Changes to a nanobody modelled against ChaB

The target was the cation transport regulator ChaB.

Target sequence: MPYKKTDDLPSAVKDNLPDHAQEIYMAAFNNAWEEYRNPEKRRDDASHEETAHRVAWAAVKNKYEKDEETGNWKKKSE

Starting nanobody, numbered sequentially rather than by an antibody scheme: QVQLVESGGGLVQVGGSLRLSCVVSGSVFVILAMGWYRQAPGKRREMVADIDFDGDTTYAGSVKGRFTISRDNAKKTSYLQMNNVKPEDTGVYYCRLLSLDDYWGQGTQVTVSS

Computed backbone of the complex, before any changes:
């Protein structure tokens, strides 16, 4: 299901990502969820939700990385 | 219910090798990442290695080139290969699973002796 605000995101996402990364996660999740709106592609909604979470995680990693010294998430220097 | 079961800890000599395993038991909705953290006596828990669902890895600077994280998706298992161990690698090693919830194992002791 699409998320309307970052407070609605799963607890692991909220607890591990900084605020801006959470915004990226939510936007990417909602976009991936909309792509699977097609009835022909939504035979298994649980499988589609799993995929949307992984797409969202990958989108965060495009902009954020783990700090090797702290283990916290930080913006990439690029 | 989800449980993380670590194994492979124990005593290892300086310069030696040890392989840790972590198996996810129970139903988990999605695996986003798996990782290993460690805590030495009197110190904070620190990240050692992380591997996400698409295979990207991150290592603490102190273990780069010596430790390797890998995973087996079919077995829902992550591995930490520890090579050329040093006294400062001594500590309790915790498996971590990032799903929609954050899960931790109970820890396994690694002791590096001279």
């Amino acid at each position: 299901m699409p998320y309307k605000k970052t407070d609605d995101l799963p607890s692991a996402v909220k607890d591990n990502l900084p605020d801006h990364a959470q915004e990226i996660y939510m936007a990417a999740f909602n976009n991936a969820w909309e792509e699977y709106r097609n009835p022909e592609k939504r035979r298994d909604d649980a499988s589609h939700e799993e995929t949307a979470h992984r797409v969202a995680w990958a989108a965060v990693k495009n902009k954020y990385e783990k700090d090797e010294e702290t283990g916290n998430w930080k913006k990439k220097s690029e | 219910q989800v449980q993380l079961v670590e194994s492979g800890g124990g005593l290892v000599q300086v310069g030696g090798s040890l392989r840790l395993s972590c198996v996810v038991s129970g139903s988990v909705f999605v695996i986003l990442a798996m990782g290993w953290y460690r805590q030495a006596p009197g110190k904070r828990r620190e990240m050692v290695a992380d591997i996400d669902f698409d295979g990207d890895t991150t290592y603490a600077g102190s273990v780069k080139g010596r430790f390797t994280i890998s995973r087996d998706n079919a077995k829902k298992t992550s591995y930490l290969q520890m090579n050329n161990v040093k006294p400062e690698d001594t500590g309790v090693y915790y498996c971590r699973l990032l799903s929609l919830d954050d899960y931790w194992g109970q820890g396994t002791q690694v002791t590096v002796s001279s």

Every structure and outcome here was computed, and no affinity was measured.

Round 1 made the change Leu32→Gln in the nanobody's CDR1, where the leucine had rested against target His53, Arg54 and Trp57. The variant scored below the baseline, the best design so far, and was dropped. It could not be placed reliably on the target, perhaps because a polar amide suited this partly aromatic surface less well than leucine.

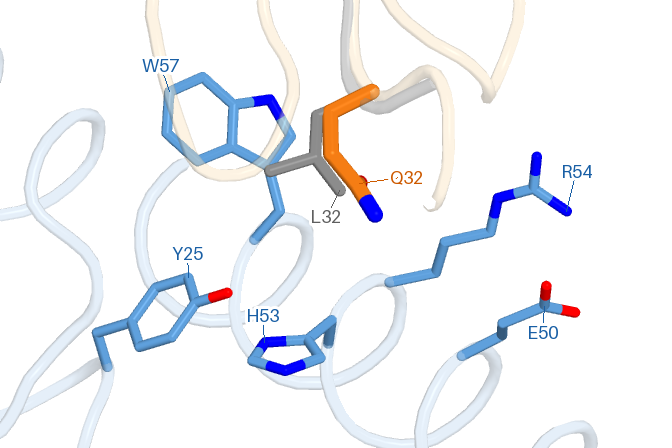
Leu32→Gln laid onto the earlier pose near target His53, Arg54 and Trp57, with the old side chain gray, the new one orange and target residues blue. In every panel, a dashed line is a polar contact in that particular model; the text goes by what most predictions agree on, which may be fewer bonds.

Round 2 combined Val30→Trp in CDR1 with Asp56→Glu in CDR2. The valine had touched target Glu50 and Arg54, and the aspartate had formed a salt bridge with target Lys61. The pair was predicted to be severely damaging, and no dependable pose emerged. The indole may have been too bulky, or the longer acid poorly positioned, but the two effects could not be separated.

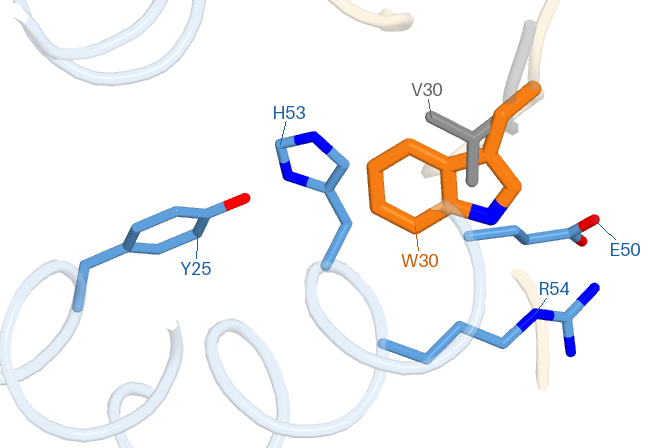
Val30→Trp beside target Glu50, His53 and Arg54.

In round 3 the changes were Ala33→Gln in CDR1 and Asp101→Asn in CDR3. The alanine had no steady target contact, while the aspartate hydrogen-bonded to target Ser11. This variant scored above the baseline and replaced it. Gln33 reached target Lys66 with a hydrogen bond, and Asn101 kept the bond to Ser11 without needing a charge. Elsewhere, binder Phe29 gained contact with target His53 and binder Asp52 bonded to target Trp57, while binder Ile31 lost its backbone bond to target Arg54. Glutamine's reach was a plausible benefit, though neither change was tested alone.

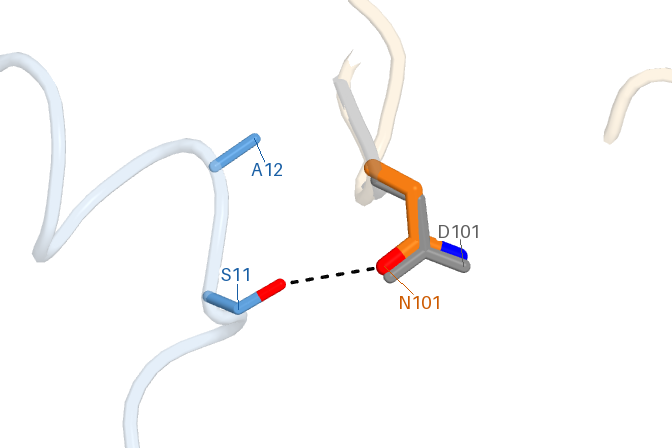
Asp101→Asn beside target Ser11 and Ala12.

Round 4 paired Leu32→Ala with Tyr59→Glu in CDR2. The leucine had lain against target Arg54 and Trp57, and the tyrosine had only grazed target Glu68. The result fell far below the baseline, with no trustworthy placement. Alanine removed nonpolar surface, which fitted round 1 in suggesting that leucine mattered here, but a new acid near Glu68 could also have been repelled.

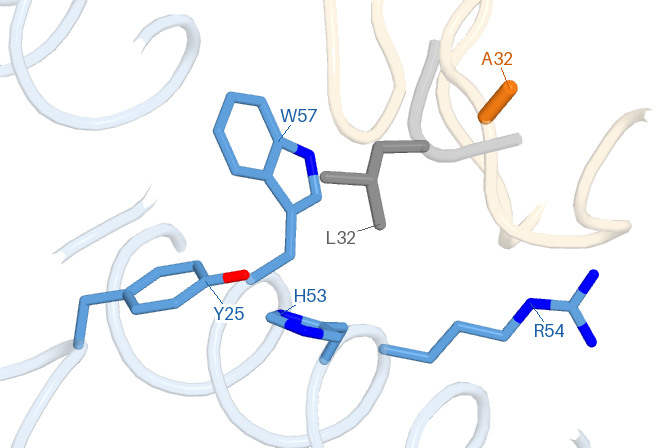
Leu32→Ala laid onto the earlier pose near target His53, Arg54 and Trp57.

Round 5 introduced Arg96→Tyr and Leu100→Val, both in CDR3. The arginine had hydrogen-bonded to target Asn16 while sitting near the like charge of target Lys66. The leucine had touched target Pro10 and His53, with a backbone-to-backbone hydrogen bond to target Ala12. Together the changes were predicted to be damaging. Val100 kept those contacts, whereas Tyr96 only brushed Asn16. Losing that hydrogen bond may have outweighed any relief of charge repulsion, although the smaller valine could also have contributed.

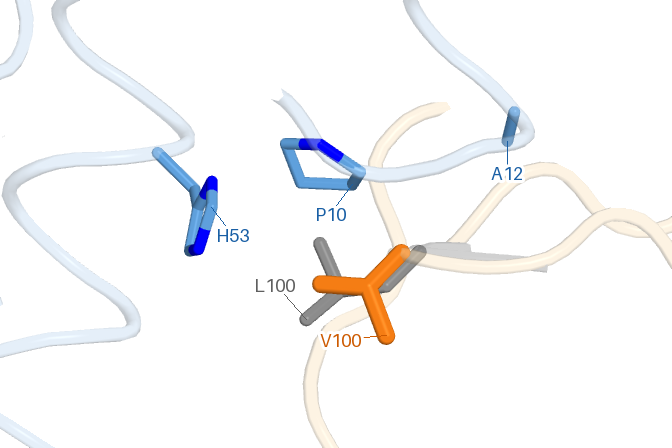
Leu100→Val among target Pro10, Ala12 and His53.

Round 6 applied Asp50→Lys and Asp52→Asn to CDR2. Asp50 had formed a salt bridge with target Lys66, and Asp52 had bridged to target Lys61 and hydrogen-bonded to target Trp57. The variant scored far below the baseline, and its pose was uncertain. Removing two acids and adding a positive charge opposite two lysines probably made a poor electrostatic match.

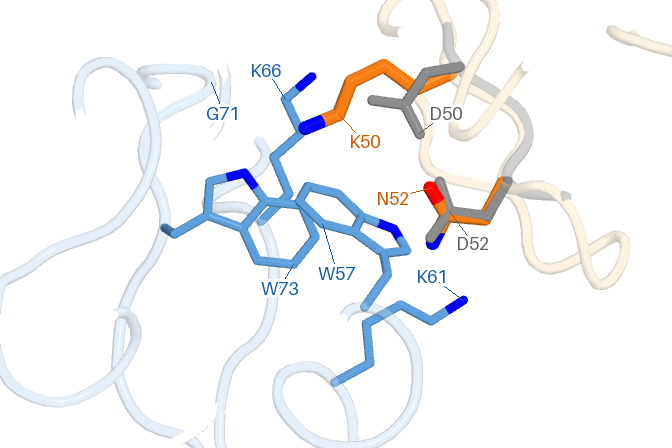
Asp50→Lys and Asp52→Asn laid onto the earlier pose near target Trp57, Lys61 and Lys66.

For round 7, Phe29→Trp in CDR1 accompanied Asp52→Gln. The phenylalanine had covered target Ala46, Glu49, Glu50 and His53, and the aspartate had engaged target Trp57 and Lys61. Heavy damage was predicted, and the model settled on no reliable arrangement. Both side chains had grown, so crowding at either site was possible.

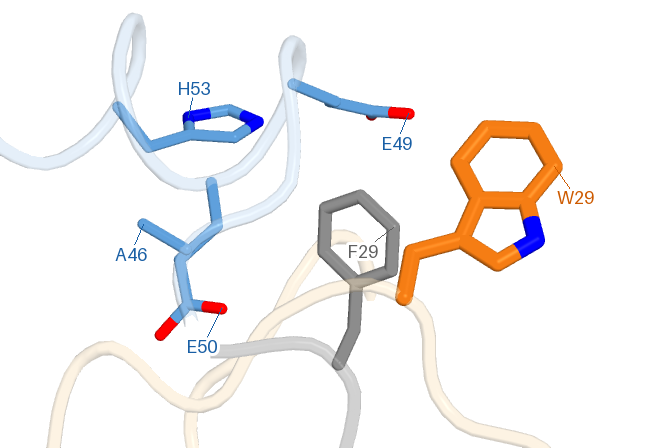
Phe29→Trp beside target Ala46, Glu49, Glu50 and His53.

Round 8 tested Leu100→Tyr alone, replacing the side chain that lay against target Pro10 and His53. It scored below the baseline. Tyr100 retained Pro10 and the backbone bond to target Ala12 but lost His53. Binder Leu98 picked up Ala12, and binder Val30 lost target Arg54. The large ring apparently could not sit between Pro10 and His53 as leucine had.

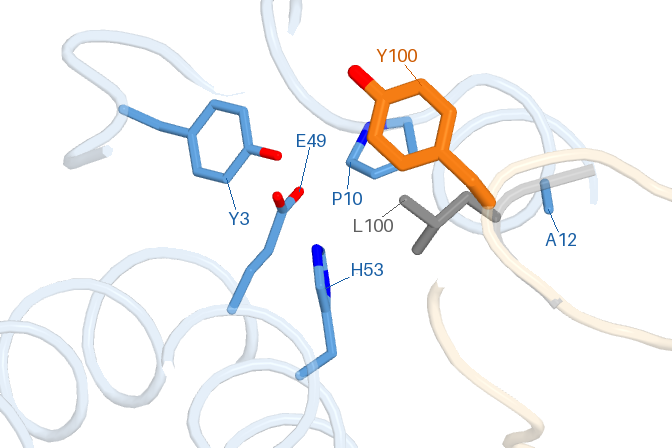
Leu100→Tyr near target Pro10, Ala12 and His53.

Round 9 joined Phe53→Tyr in CDR2 with Leu100→Ile. The phenylalanine had leaned on target Arg54 and Trp57, and the leucine on target Pro10 and His53. The combination was predicted to be strongly damaging. Yet both new residues kept the old contacts, and Tyr53 added a hydrogen bond to the backbone of Arg54. The contacts did not explain the drop.

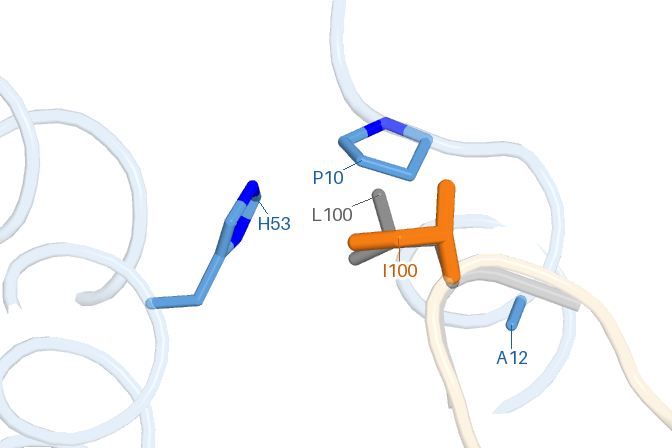
Leu100→Ile among target Pro10, Ala12 and His53.

The change in round 10 was Asp54→Tyr, at a CDR2 position that had formed a salt bridge with target Lys61. This came out below the baseline. Tyr54 lay against target Ala58 instead, and at target Trp57 binder Gln33 gained contact while binder Asp52 lost its hydrogen bond. A small nonpolar contact seemed a poor exchange for the charge pair.

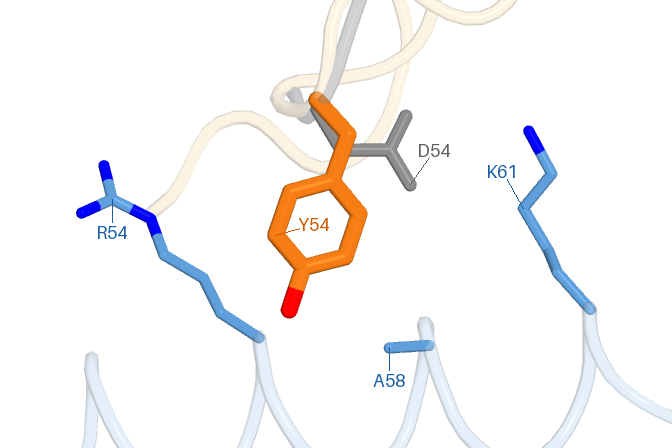
Asp54→Tyr near target Arg54, Ala58 and Lys61.

Round 11 combined Phe53→Tyr with Tyr59→Ser. The old rings had, respectively, rested on target Arg54 and Trp57 and skimmed target Glu68. The pair was predicted to be tolerated, scoring about level with the baseline, which stayed in place. Tyr53 again added its bond to the Arg54 backbone, Ser59 remained marginal, and binder Phe29 lost target His53. This cast suspicion on Ile100 in round 9, without isolating it.

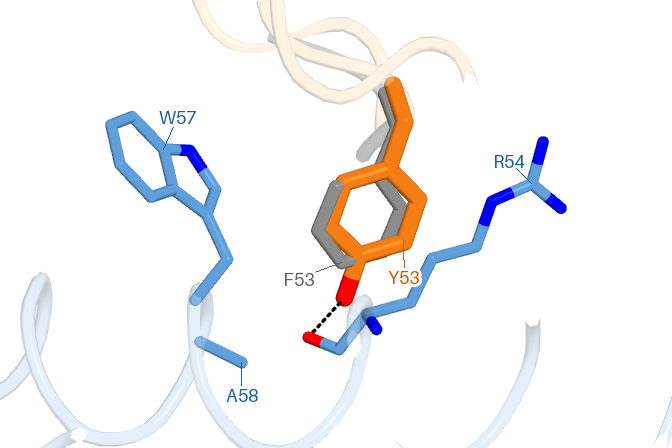
Phe53→Tyr beside target Arg54, Trp57 and Ala58.

Round 12 made Asp52→Tyr and Tyr59→Ile. The aspartate had bonded to target Trp57 and Lys61, while the tyrosine had made only glancing contact with target Glu68. The variant landed far below the baseline and lacked a credible pose. Since position 59 had accepted serine, a bulky ring at 52 was the likelier cause, though isoleucine was not cleared.

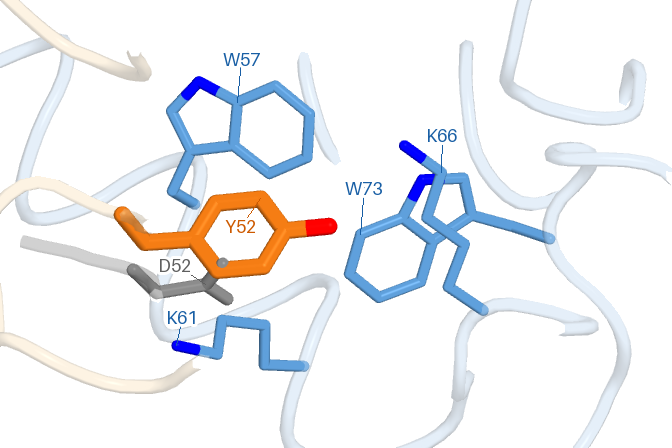
Asp52→Tyr near target Trp57, Lys61 and Lys66.

In round 13, Phe29→Leu replaced the ring spanning target Ala46, Glu49, Glu50 and His53. The change was predicted to be advantageous and was carried forward. Leu29 touched only Glu49, and binder Val30 traded target Arg54 for His53. A smaller side chain may have let CDR1 settle more comfortably against this acidic stretch of helix, even with fewer contacts of its own.

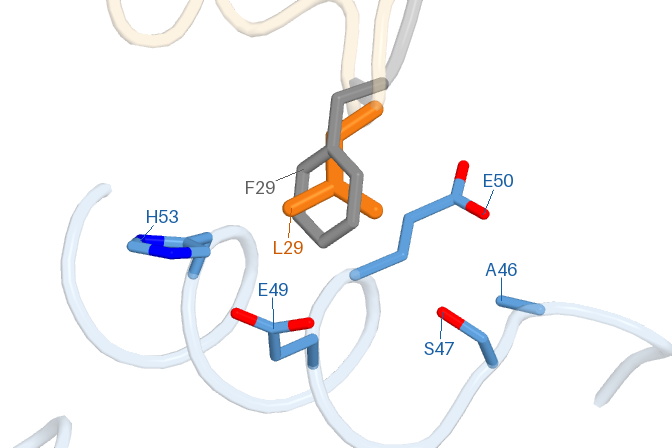
Phe29→Leu beside target Ala46, Glu49, Glu50 and His53.

Round 14 brought together Asp52→Gly and Phe53→Glu. The aspartate had held target Trp57 and Lys61, and the phenylalanine had lain against target Arg54 and Trp57. The pair scored above the baseline and became the new one. Glu53 formed salt bridges with target Arg43 and Arg54, while Gly52 hardly met Lys61. Binder Gln33 now lay against Trp57 and hydrogen-bonded to it, and binder Leu29 gained target Glu50. Binder Gln33 and Asp50 lost their bonds to target Lys66, and binder Val30 lost target His53. An acid plausibly suited the two arginines, and glycine may have made room for Gln33, but the credit belonged to the pair. The aspartate at 52 had evidently been dispensable in this setting.

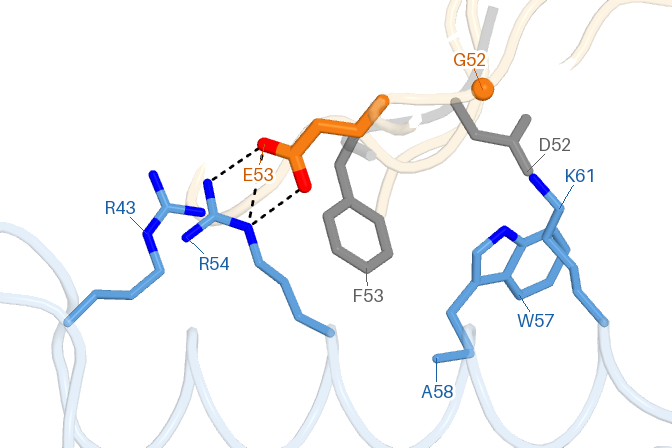
Asp52→Gly and Phe53→Glu near target Arg43, Arg54, Trp57 and Lys61.

Round 15 tried Met34→Val in CDR1 with Leu100→Trp. The methionine had no consistent target contact, and the leucine had engaged target Pro10, Ala12 and His53. The prediction was one of severe damage. Val34 stayed out of the interface, while Trp100 kept His53 but lost Pro10 and the backbone bond to Ala12. Binder Asp50 regained its bridge to target Lys66 and binder Leu98 reached Ala12, but binder Leu29 lost target Glu49. As with tyrosine, a large ring seemed to fit poorly at 100, though Val34 might also have disturbed the nanobody's core.

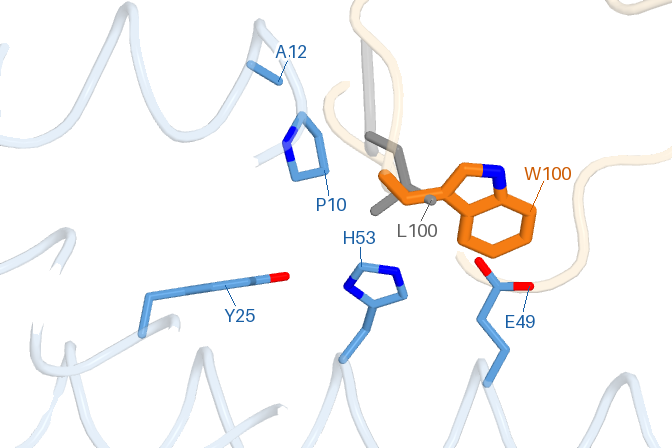
Leu100→Trp near target Pro10, Ala12 and His53.

Round 16 paired Val28→Ile in CDR1 with Leu100→Thr. The valine had made no lasting target contact, and the leucine had met target Pro10, Ala12 and His53. These changes were predicted to be tolerated, with no clear gain, and were not kept. Ile28 remained uninvolved, and Thr100 preserved all of leucine's contacts. Binder Val30 gained target Arg54, and binder Leu98 gained target Asn16. A compact residue could apparently serve at 100, so side-chain branching alone did not explain the valine and isoleucine results.

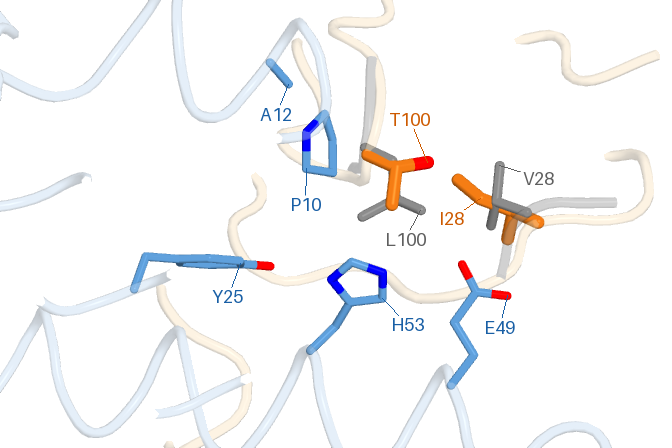
Val28→Ile and Leu100→Thr, shown with target Pro10, Ala12, Glu49 and His53.

The best design was the one from round 14, carrying Phe29→Leu, Ala33→Gln, Asp52→Gly, Phe53→Glu and Asp101→Asn. It scored far above the starting nanobody, and its interface was predicted with confidence.

Final sequence: QVQLVESGGGLVQVGGSLRLSCVVSGSVLVILQMGWYRQAPGKRREMVADIGEDGDTTYAGSVKGRFTISRDNAKKTSYLQMNNVKPEDTGVYYCRLLSLNDYWGQGTQVTVSS

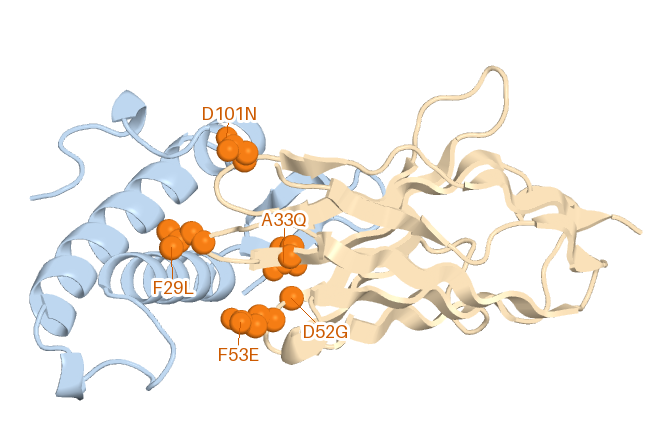
The whole final complex, with the target pale blue, the binder pale orange and the side chains that differ from the start as orange spheres.

Overall, the predictions favored acids facing the target's basic residues: binder Glu53 at Arg43 and Arg54, and binder Asp54 at Lys61. Around target Trp57 they favored binder Leu32 and Leu98, with Gln33 hydrogen-bonding to Trp57 and Lys61, and glycine at 52 when paired with Glu53. Leucine was preferred to phenylalanine at binder position 29, beside target Glu49 and Glu50.

In CDR3, the predictions favored leucine at 100, with threonine a possible alternative, touching target Pro10 and His53 and keeping the backbone bond to Ala12. The best design also held hydrogen bonds from binder Arg96 and Asp102 to target Asn16, and from binder Asn101 to target Ser11. Its framework contributed Tyr37, bonded to target Lys66, and Lys64, bridged to target Glu68, though neither was varied.

The clearest things to avoid, each computed as a single change, were glutamine at binder position 32 and tyrosine at 54 or 100. Large rings at 29, 30 and 52, lysine at 50, and tryptophan, valine or isoleucine at 100 also appeared in poorly scoring variants, but only alongside other changes.